# Minibinder variants against a UspA domain-containing protein

The target was a UspA domain-containing protein from Pentapetalae.

Target sequence: MAEKQVMIFALDDSDHSYYALEWTLDHFFPSPSTSNFKLIIVHAKPNPTSVIALAGPGTTEMFTLVETDIKRAAQKTIDKSKELCKTKGLTNVGCEILEGDARNVICQAVERHHASILAMGSHGYGAFKRGGKQTGKQGRGRPKKDPPIISNKKKS

Starting binder sequence: MAYRGLIFIFERLKNGGWKFIGPPNVDSKIYLEFYKKAHNKSLEEALEHMDEFLEKVEKGEIKVKPPKKSDKILEFDYDDD

Computed backbone of the complex, before any changes:
Amino acid sequence: MAEKQVMIFALDDSDHSYYALEWTLDHFFPSPSTSNFKLIIVHAKPNPTSVIALAGPGTTEMFTLVETDIKRAAQKTIDKSKELCKTKGLTNVGCEILEGDARNVICQAVERHHASILAMGSHGYGAFKRGGKQTGKQGRGRPKKDPPIISNKKKS
Amino acid sequence: MAYRGLIFIFERLKNGGWKFIGPPNVDSKIYLEFYKKAHNKSLEEALEHMDEFLEKVEKGEIKVKPPKKSDKILEFDYDDD
């Protein structure tokens, strides 16, 4: 009954992201044919409207050019990641290019695929930060105690 | 630059929350503090804490070491396999 668990790797077009993908492949897929995971690479691309909004209203032709460039860049990013996976012997890799805010897109993909693991690299991630935080509130119900140490790890 | 090469891996808990599982070279009290803040949270909350952590790293308020190829995921190896 052991179906493979799903791992999502959130990819952006940065050297940090490719370094993190390589590290993840080395540690979770050292023997790709026997891995416990199905890898799905998810890449968030910007909305063409968000890109154009910096320059004001554009024409239909400008919108199409920007949209085409964004799609091309996103596909190039995915293609590079698939090549890296091939160099590690992993060819059965799912890939998704999704449009929107990276955090929202990634969380939605995790739920849609019922992923057990999410991996990503660090980068200038805060430069494109969603303003989704709530202002802090005191007294909004009782805090639950979290377990203090869940990863009291014994290395195997 | 200071955070170049950092990797964040989260694992879903049986209760539906999420935990940070590495990479494992976590000797800094501050990196352990992130681990505690992100523990057993919704994925969205854990990612919010990650963003806050990365902002502090970028500002130089936190020093962390990027993971090496020889480092291992300790939580993954010991979780209920």
């Amino acid at each position: 009954m052991a179906e493979k668990q799903v791992m999502i790797f959130a990819l952006d077009d940065s050297d940090h992201s490719y370094y993190a993908l390589e590290w993840t492949l080395d540690h979770f897929f050292p023997s790709p044919s026997t891995s416990n995971f199905k890898l799905i690479i998810v890449h968030a691309k910007p909305n063409p409207t968000s890109v154009i909004a910096l320059a004001g209203p554009g024409t239909t032709e400008m919108f199409t050019l920007v949209e085409t460039d964004i799609k091309r860049a996103a596909q190039k990013t995915i293609d590079k990641s698939k090549e890296l996976c091939k160099t590690k012997g992993l060819t059965n890799v799912g890939c998704e290019i999704l449009e929107g805010d990276a955090r929202n897109v990634i969380c939605q993909a995790v739920e849609r695929h019922h992923a057990s693991i999410l991996a990503m690299g660090s980068h200038g991630y805060g430069a494109f930060k969603r303003g989704g935080k709530q202002t802090g509130k005191q007294g909004r119900g009782r805090p639950k105690k979290d377990p203090p140490i869940i990863s009291n790890k014994k290395k195997s | 630059m200071a955070y170049r090469g950092l990797i964040f891996i989260f694992e879903r808990l049986k209760n539906g929350g999420w935990k940070f599982i590495g990479p494992p070279n976590v000797d800094s009290k501050i990196y352990l503090e992130f681990y505690k803040k992100a523990h057993n949270k919704s994925l969205e909350e854990a990612l919010e804490h990650m963003d806050e952590f990365l902002e502090k790293v970028e500002k130089g308020e936190i020093k962390v070491k990027p993971p090496k190829k020889s480092d291992k995921i300790l939580e993954f190896d010991y979780d209920d396999d």

All structures and outcomes below were computed, and none came from a binding measurement.

## 1. Y3K and P67I

With the loop swaps Y3K and P67I, the binder was predicted to bind more tightly, and it became the best design so far. Position 3 moved from target H123 to target Y19. I67 kept proline's backbone hydrogen bond to Y19 and its contact with target W23, and also leaned against Y19. Covering this aromatic residue may have helped, though neither swap was tested alone.

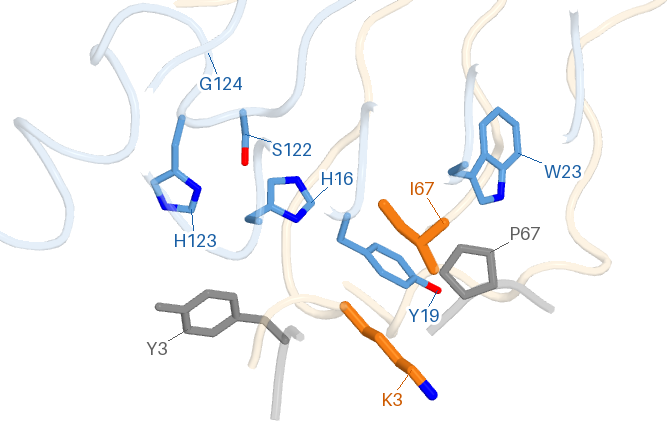
Y3K and P67I near target Y19, W23 and H123, with old side chains gray, new ones orange and target residues blue. These views use one predicted model apiece and draw its polar contacts as dashes; the text follows the consensus of the predictions, so the two can differ.

## 2. L54V, I67T and K69G

L54V, I67T and K69G gave weaker predicted binding and were dropped. In the binder's second helix, the shorter V54 no longer reached target F128. T67 left target Y19 and W23, while G69 gave up lysine's salt bridges to target E22 and D26. The pose shifted, plausibly because the loop had lost both hydrophobic and charged anchors.

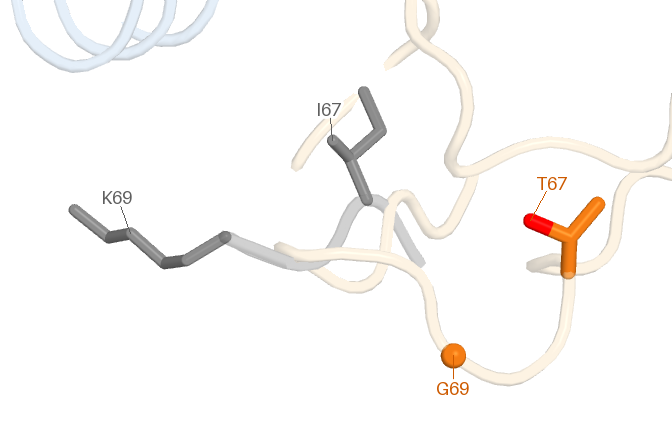
K69G and I67T, with the old binder laid onto the new pose and no target residue near enough to draw.

## 3. I9A, R12P and L43F

The variant carrying I9A, R12P and L43F was predicted to bind far more weakly and was discarded. No reliable complex emerged, so its contacts were unknown. Previously, binder I9 had rested against target W23, F28 and A119, and binder L43 against target C107, V110 and L118. R12, in the binder's first strand, had paired with the backbone of target S116. Proline lacks an amide hydrogen and may have disrupted that pairing.

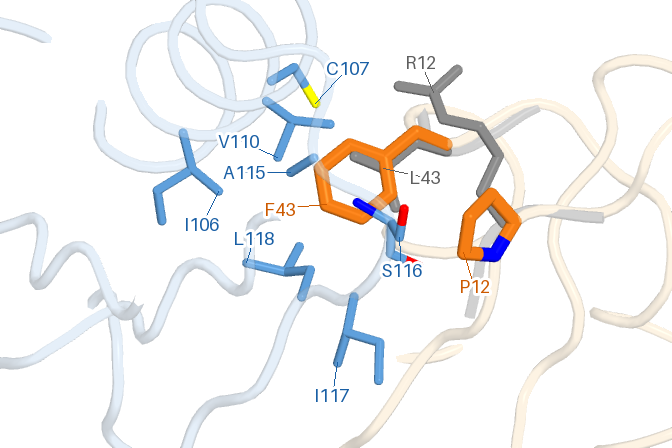
L43F and R12P laid onto the earlier pose, near target C107, V110, S116 and L118.

## 4. A2P and L6N

A2P and L6N left predicted binding essentially unchanged and were not kept. Binder loop position 2 lost only a marginal contact with target Y19. N6 preserved the hydrogen bonds to target S122 and added one to target H16. These used the binder's backbone, which may explain why a polar side chain was tolerated.

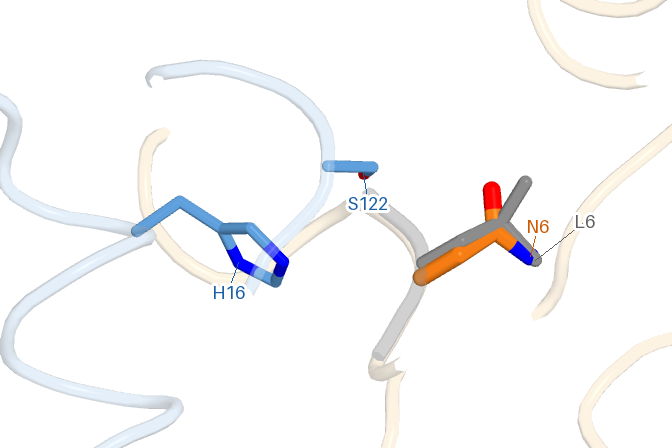
L6N beside target H16 and S122.

## 5. F10Y and L47F

With F10Y and L47F, the binder was predicted to bind about as tightly as the best design so far, which stayed in place. Strand residue Y10 retained the backbone pairing with target L118. In the second helix, leucine had touched target R103, whereas F47 also reached target C107 and M120. Binder E44 lost C107 and binder E48 lost its salt bridge to R103, possibly offsetting the gain.

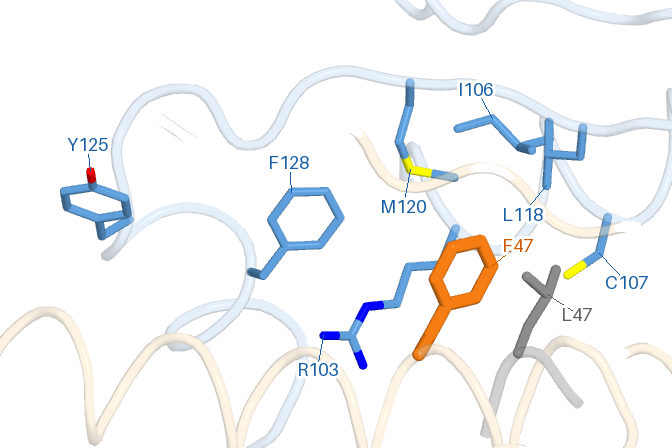
L47F among target R103, C107 and M120.

## 6. K3Y and I67L

Predicted binding held roughly level after K3Y and I67L, and neither was adopted. The restored tyrosine lay against target H16 and Y19 and hydrogen-bonded to the H16 backbone. L67 kept target W23 and the backbone bond to Y19, but no longer nestled against Y19. Lysine thus seemed dispensable at binder position 3, at least alongside L67.

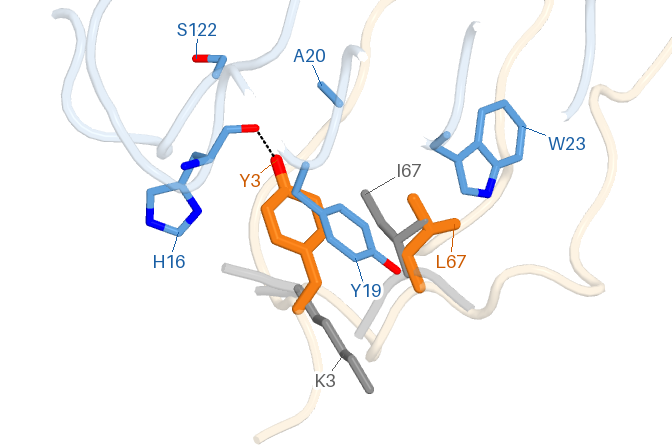
K3Y and I67L near target H16, Y19 and W23.

## 7. R4S, I9V and E11K

R4S, I9V and E11K made no appreciable difference to predicted binding and were set aside. Binder position 4 stayed peripheral, and K11 only grazed target I117, which glutamate had rested against. V9 lost target A119 but held target W23 and F28. Although the pose shifted, a smaller branched side chain apparently sufficed against these rings.

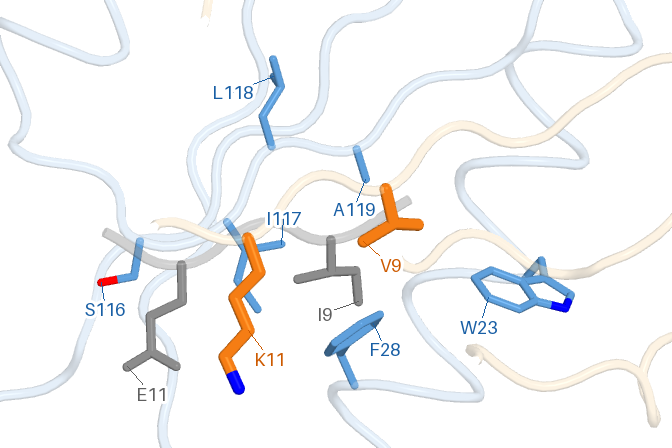
I9V and E11K near target W23, F28, I117 and A119.

## 8. F10Y and L47S

The pair F10Y and L47S was predicted to bind far more weakly and was rejected. Y10 again kept its backbone pairing, but S47 scarcely reached target R103, and binder E48 lost its salt bridge there. Step 5 shared both F10Y and that lost bridge, so the difference lay at position 47. Serine was probably too small and polar for this largely hydrophobic site.

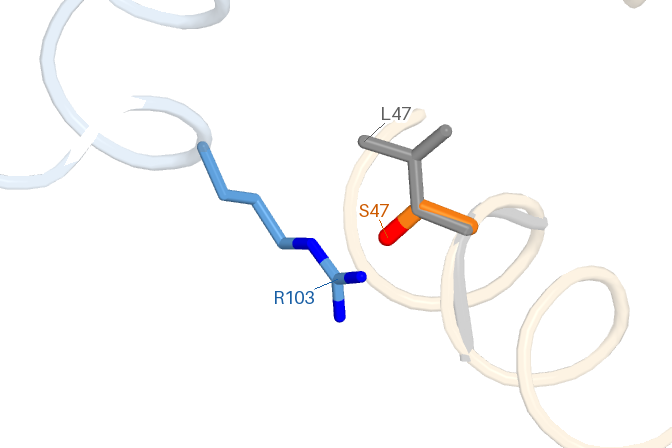
L47S near target R103, with the old binder laid onto the new pose.

## 9. W18M, K69H and D71I

Much weaker binding was predicted for W18M, K69H and D71I, which were not retained. In the binder's second strand, tryptophan had covered target V110, S116 and I117, while methionine made no lasting contact. H69 touched target Y19 but lacked the salt bridges to target E22 and D26, and I71 lost the backbone bond to target H27. The pose shifted, and any of these losses could have contributed.

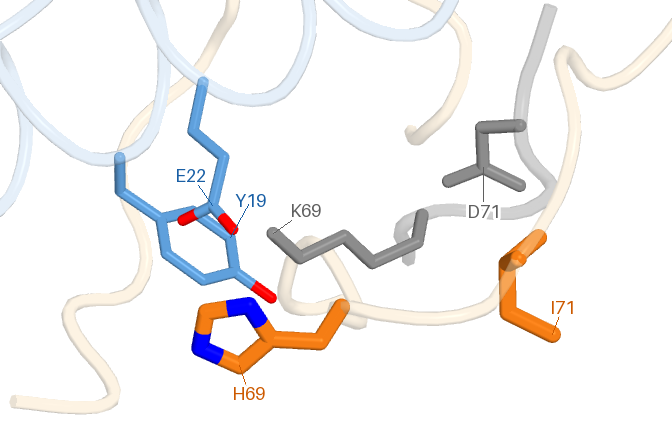
K69H and D71I near target Y19 and E22, with the old binder laid onto the new pose.

## 10. I9M, E11F and E58K

After I9M, E11F and E58K, the binder was predicted to bind more weakly, so the swaps were dropped. M9 added target T24 to isoleucine's contacts, F11 added target F28, and helix residue K58 lost only a faint touch on target F128. The contacts did not explain the decline.

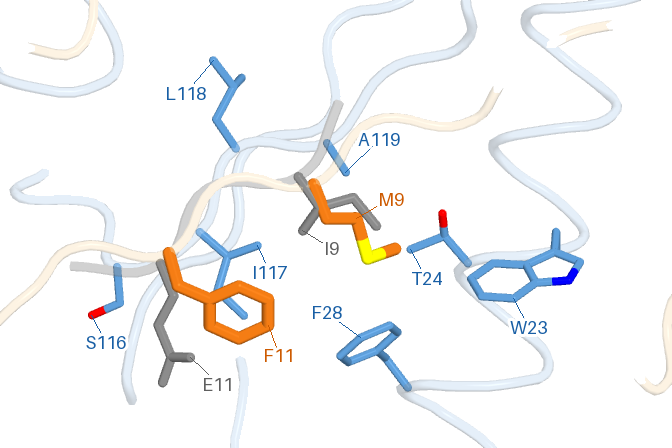
I9M and E11F near target W23, T24, F28 and I117.

## 11. G5N, I7W and I9L

G5N, I7W and I9L sharply weakened predicted binding and were discarded. Loop residue N5 hydrogen-bonded to target H16. W7 kept target A20 and W23, reached target F28 and bonded to target T24. However, L9 and binder P23 both lost W23, and binder K69 lost its bridge to target E22. The large indole may have crowded its neighbours.

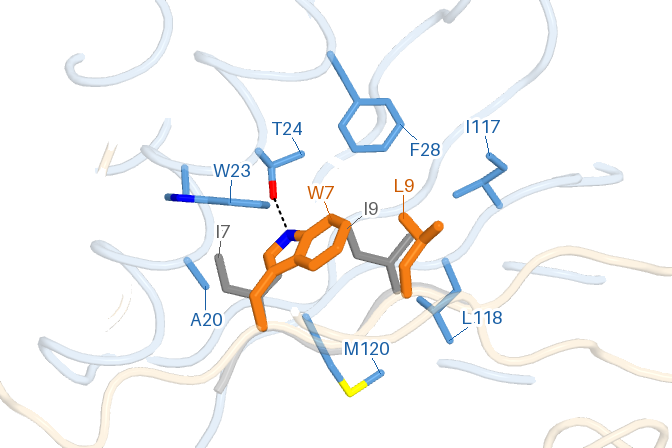
I7W and I9L near target A20, W23, T24 and F28, with the old binder laid onto the new pose.

## 12. R12I and I73T

With R12I and I73T, the design was predicted to bind far more weakly and was not kept. I12 still paired with target S116 and gained target V110, but lost arginine's hydrogen bond to the backbone of target A115. In the binder's last loop, T73 left target W23 and F28, and the pose shifted. Both sites may have needed their original chemistry, a hydrogen-bond donor at 12 and a hydrophobic group at 73.

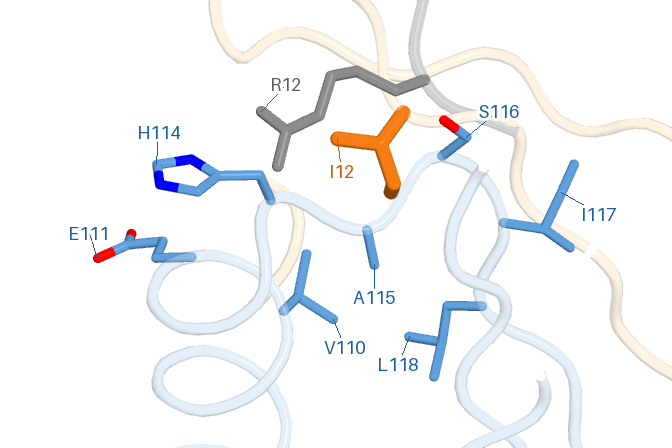
R12I near target V110, A115 and S116.

## 13. D51P and E58M

Weaker binding was predicted for D51P and E58M, and both were dropped. P51 could not form aspartate's salt bridge to target R103, and binder L47 also lost R103. Proline may additionally have strained the second helix. M58 gave up only a slight contact with target F128.

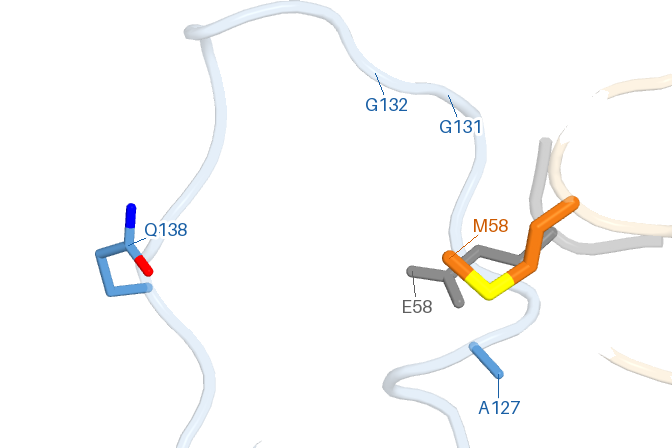
E58M with target A127, G131, G132 and Q138.

## 14. A2Y, L47I and E48Q

A design with A2Y, L47I and E48Q was predicted to bind more weakly and was set aside. Y2 gained target Y18, Y19 and L84, and I47 still met target R103, but neutral Q48 lost the salt bridge to R103. That bridge had vanished without net cost in step 5, so it was an uncertain explanation.

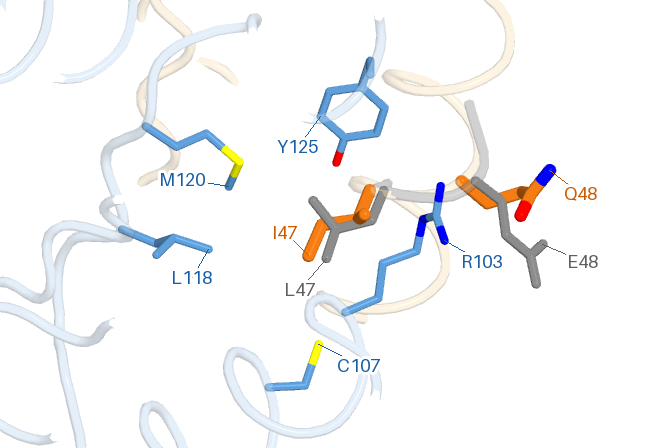
L47I and E48Q near target R103, C107 and M120.

## 15. D51I and E58A

D51I and E58A also reduced predicted binding and were rejected. I51 traded the salt bridge to target R103 for contact with target F128, which A58 no longer brushed. The pose shifted, and binder I67 and K68 lost target W23. With step 13, this suggested a preference for an acid at position 51, although position 58 changed both times.

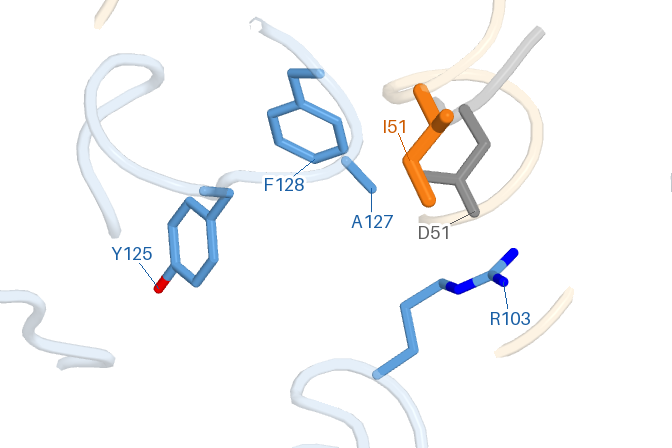
D51I near target R103, Y125 and F128.

## 16. L6N, L47F and D81N

The combination of L6N, L47F and D81N was predicted to bind more tightly and became the best design so far. N6 again added a backbone bond to target H16. F47 extended beyond target R103 to L118, M120 and Y125, and binder D51 gained target Y125, F128 and K129, although binder E48 lost its salt bridge. Terminal residue 81 made no stable contact before or after. Fuller packing may have helped, but L6N and L47F had each appeared in a neutral step, so no single swap could be credited.

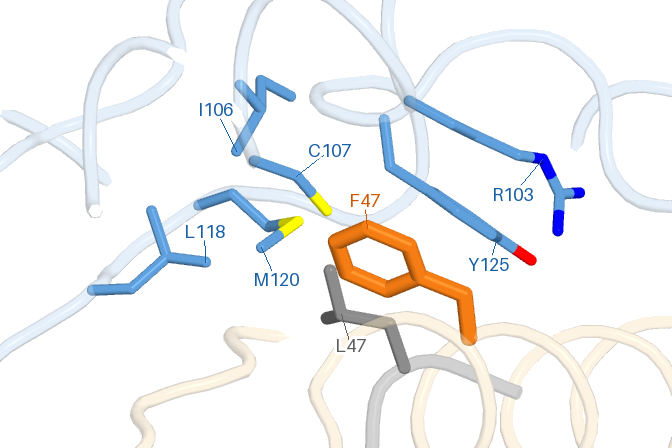
L47F among target R103, L118, M120 and Y125.

## 17. F47W, L54F and K68F

Predicted binding fell steeply with F47W, L54F and K68F, which were discarded. W47 added target I106 and C107, but F54 lost leucine's contacts with target Y125 and F128, and F68 lost the backbone bond to target W23. The pose shifted, perhaps because the larger rings could not all be accommodated.

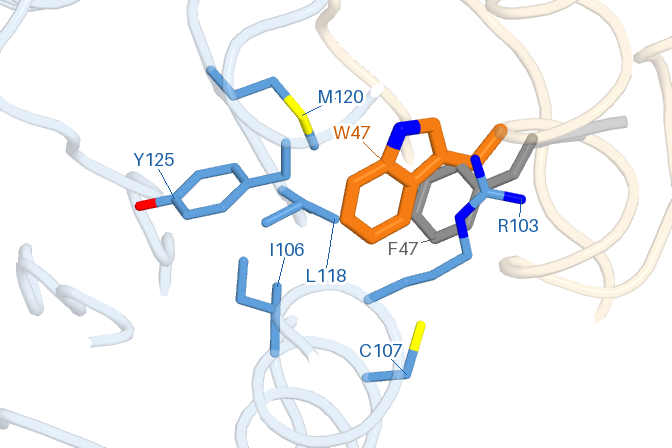
F47W among target R103, I106, C107, L118, M120 and Y125.

## Final design and target preferences

The overall best design came from step 16 and carried Y3K, L6N, L47F, P67I and D81N. It was predicted to bind more tightly than the starting binder, with a confidently modelled interface.

Final binder sequence: MAKRGNIFIFERLKNGGWKFIGPPNVDSKIYLEFYKKAHNKSLEEAFEHMDEFLEKVEKGEIKVKPIKKSDKILEFDYDDN

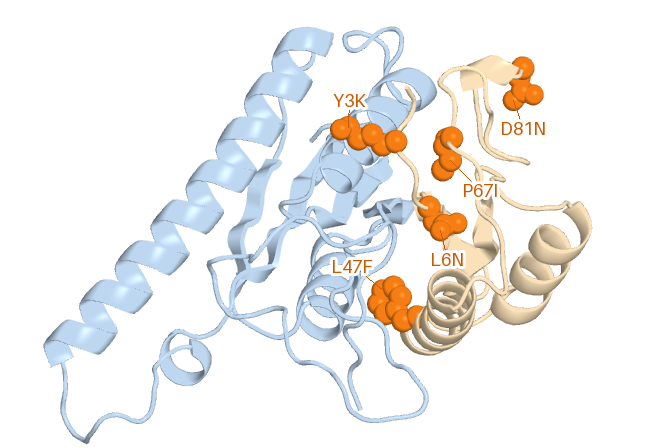
The final complex, with the target pale blue, the binder pale orange and side chains that differ from the start as orange spheres.

The predictions favored a binder whose positions 6, 8, 10 and 12 paired by backbone bonds with target S122, M120, L118 and S116. They also favored retaining binder R12 beside target E111 and A115, and binder W18 over target V110 and I117. The target's aromatic patch of Y19, W23 and F28 suited medium-sized hydrophobic residues at binder positions 7, 9, 67 and 73, with binder K69 bridging to target E22 and D26. In the binder's second helix, the preferred set was L43 against target V110 and L118, F47 near target M120 and Y125, acidic D51 opposite target R103, and L54 against Y125 and target F128.

The clearest thing to avoid was a small polar residue at binder position 47. On evidence from combined swaps only, the predictions also disfavored proline in the pairing strand or second helix, threonine at 67 or 73, loss of the charges at 12, 51 or 69, and larger aromatics at 7, 43 or 54. Extra contacts alone did not ensure tighter predicted binding.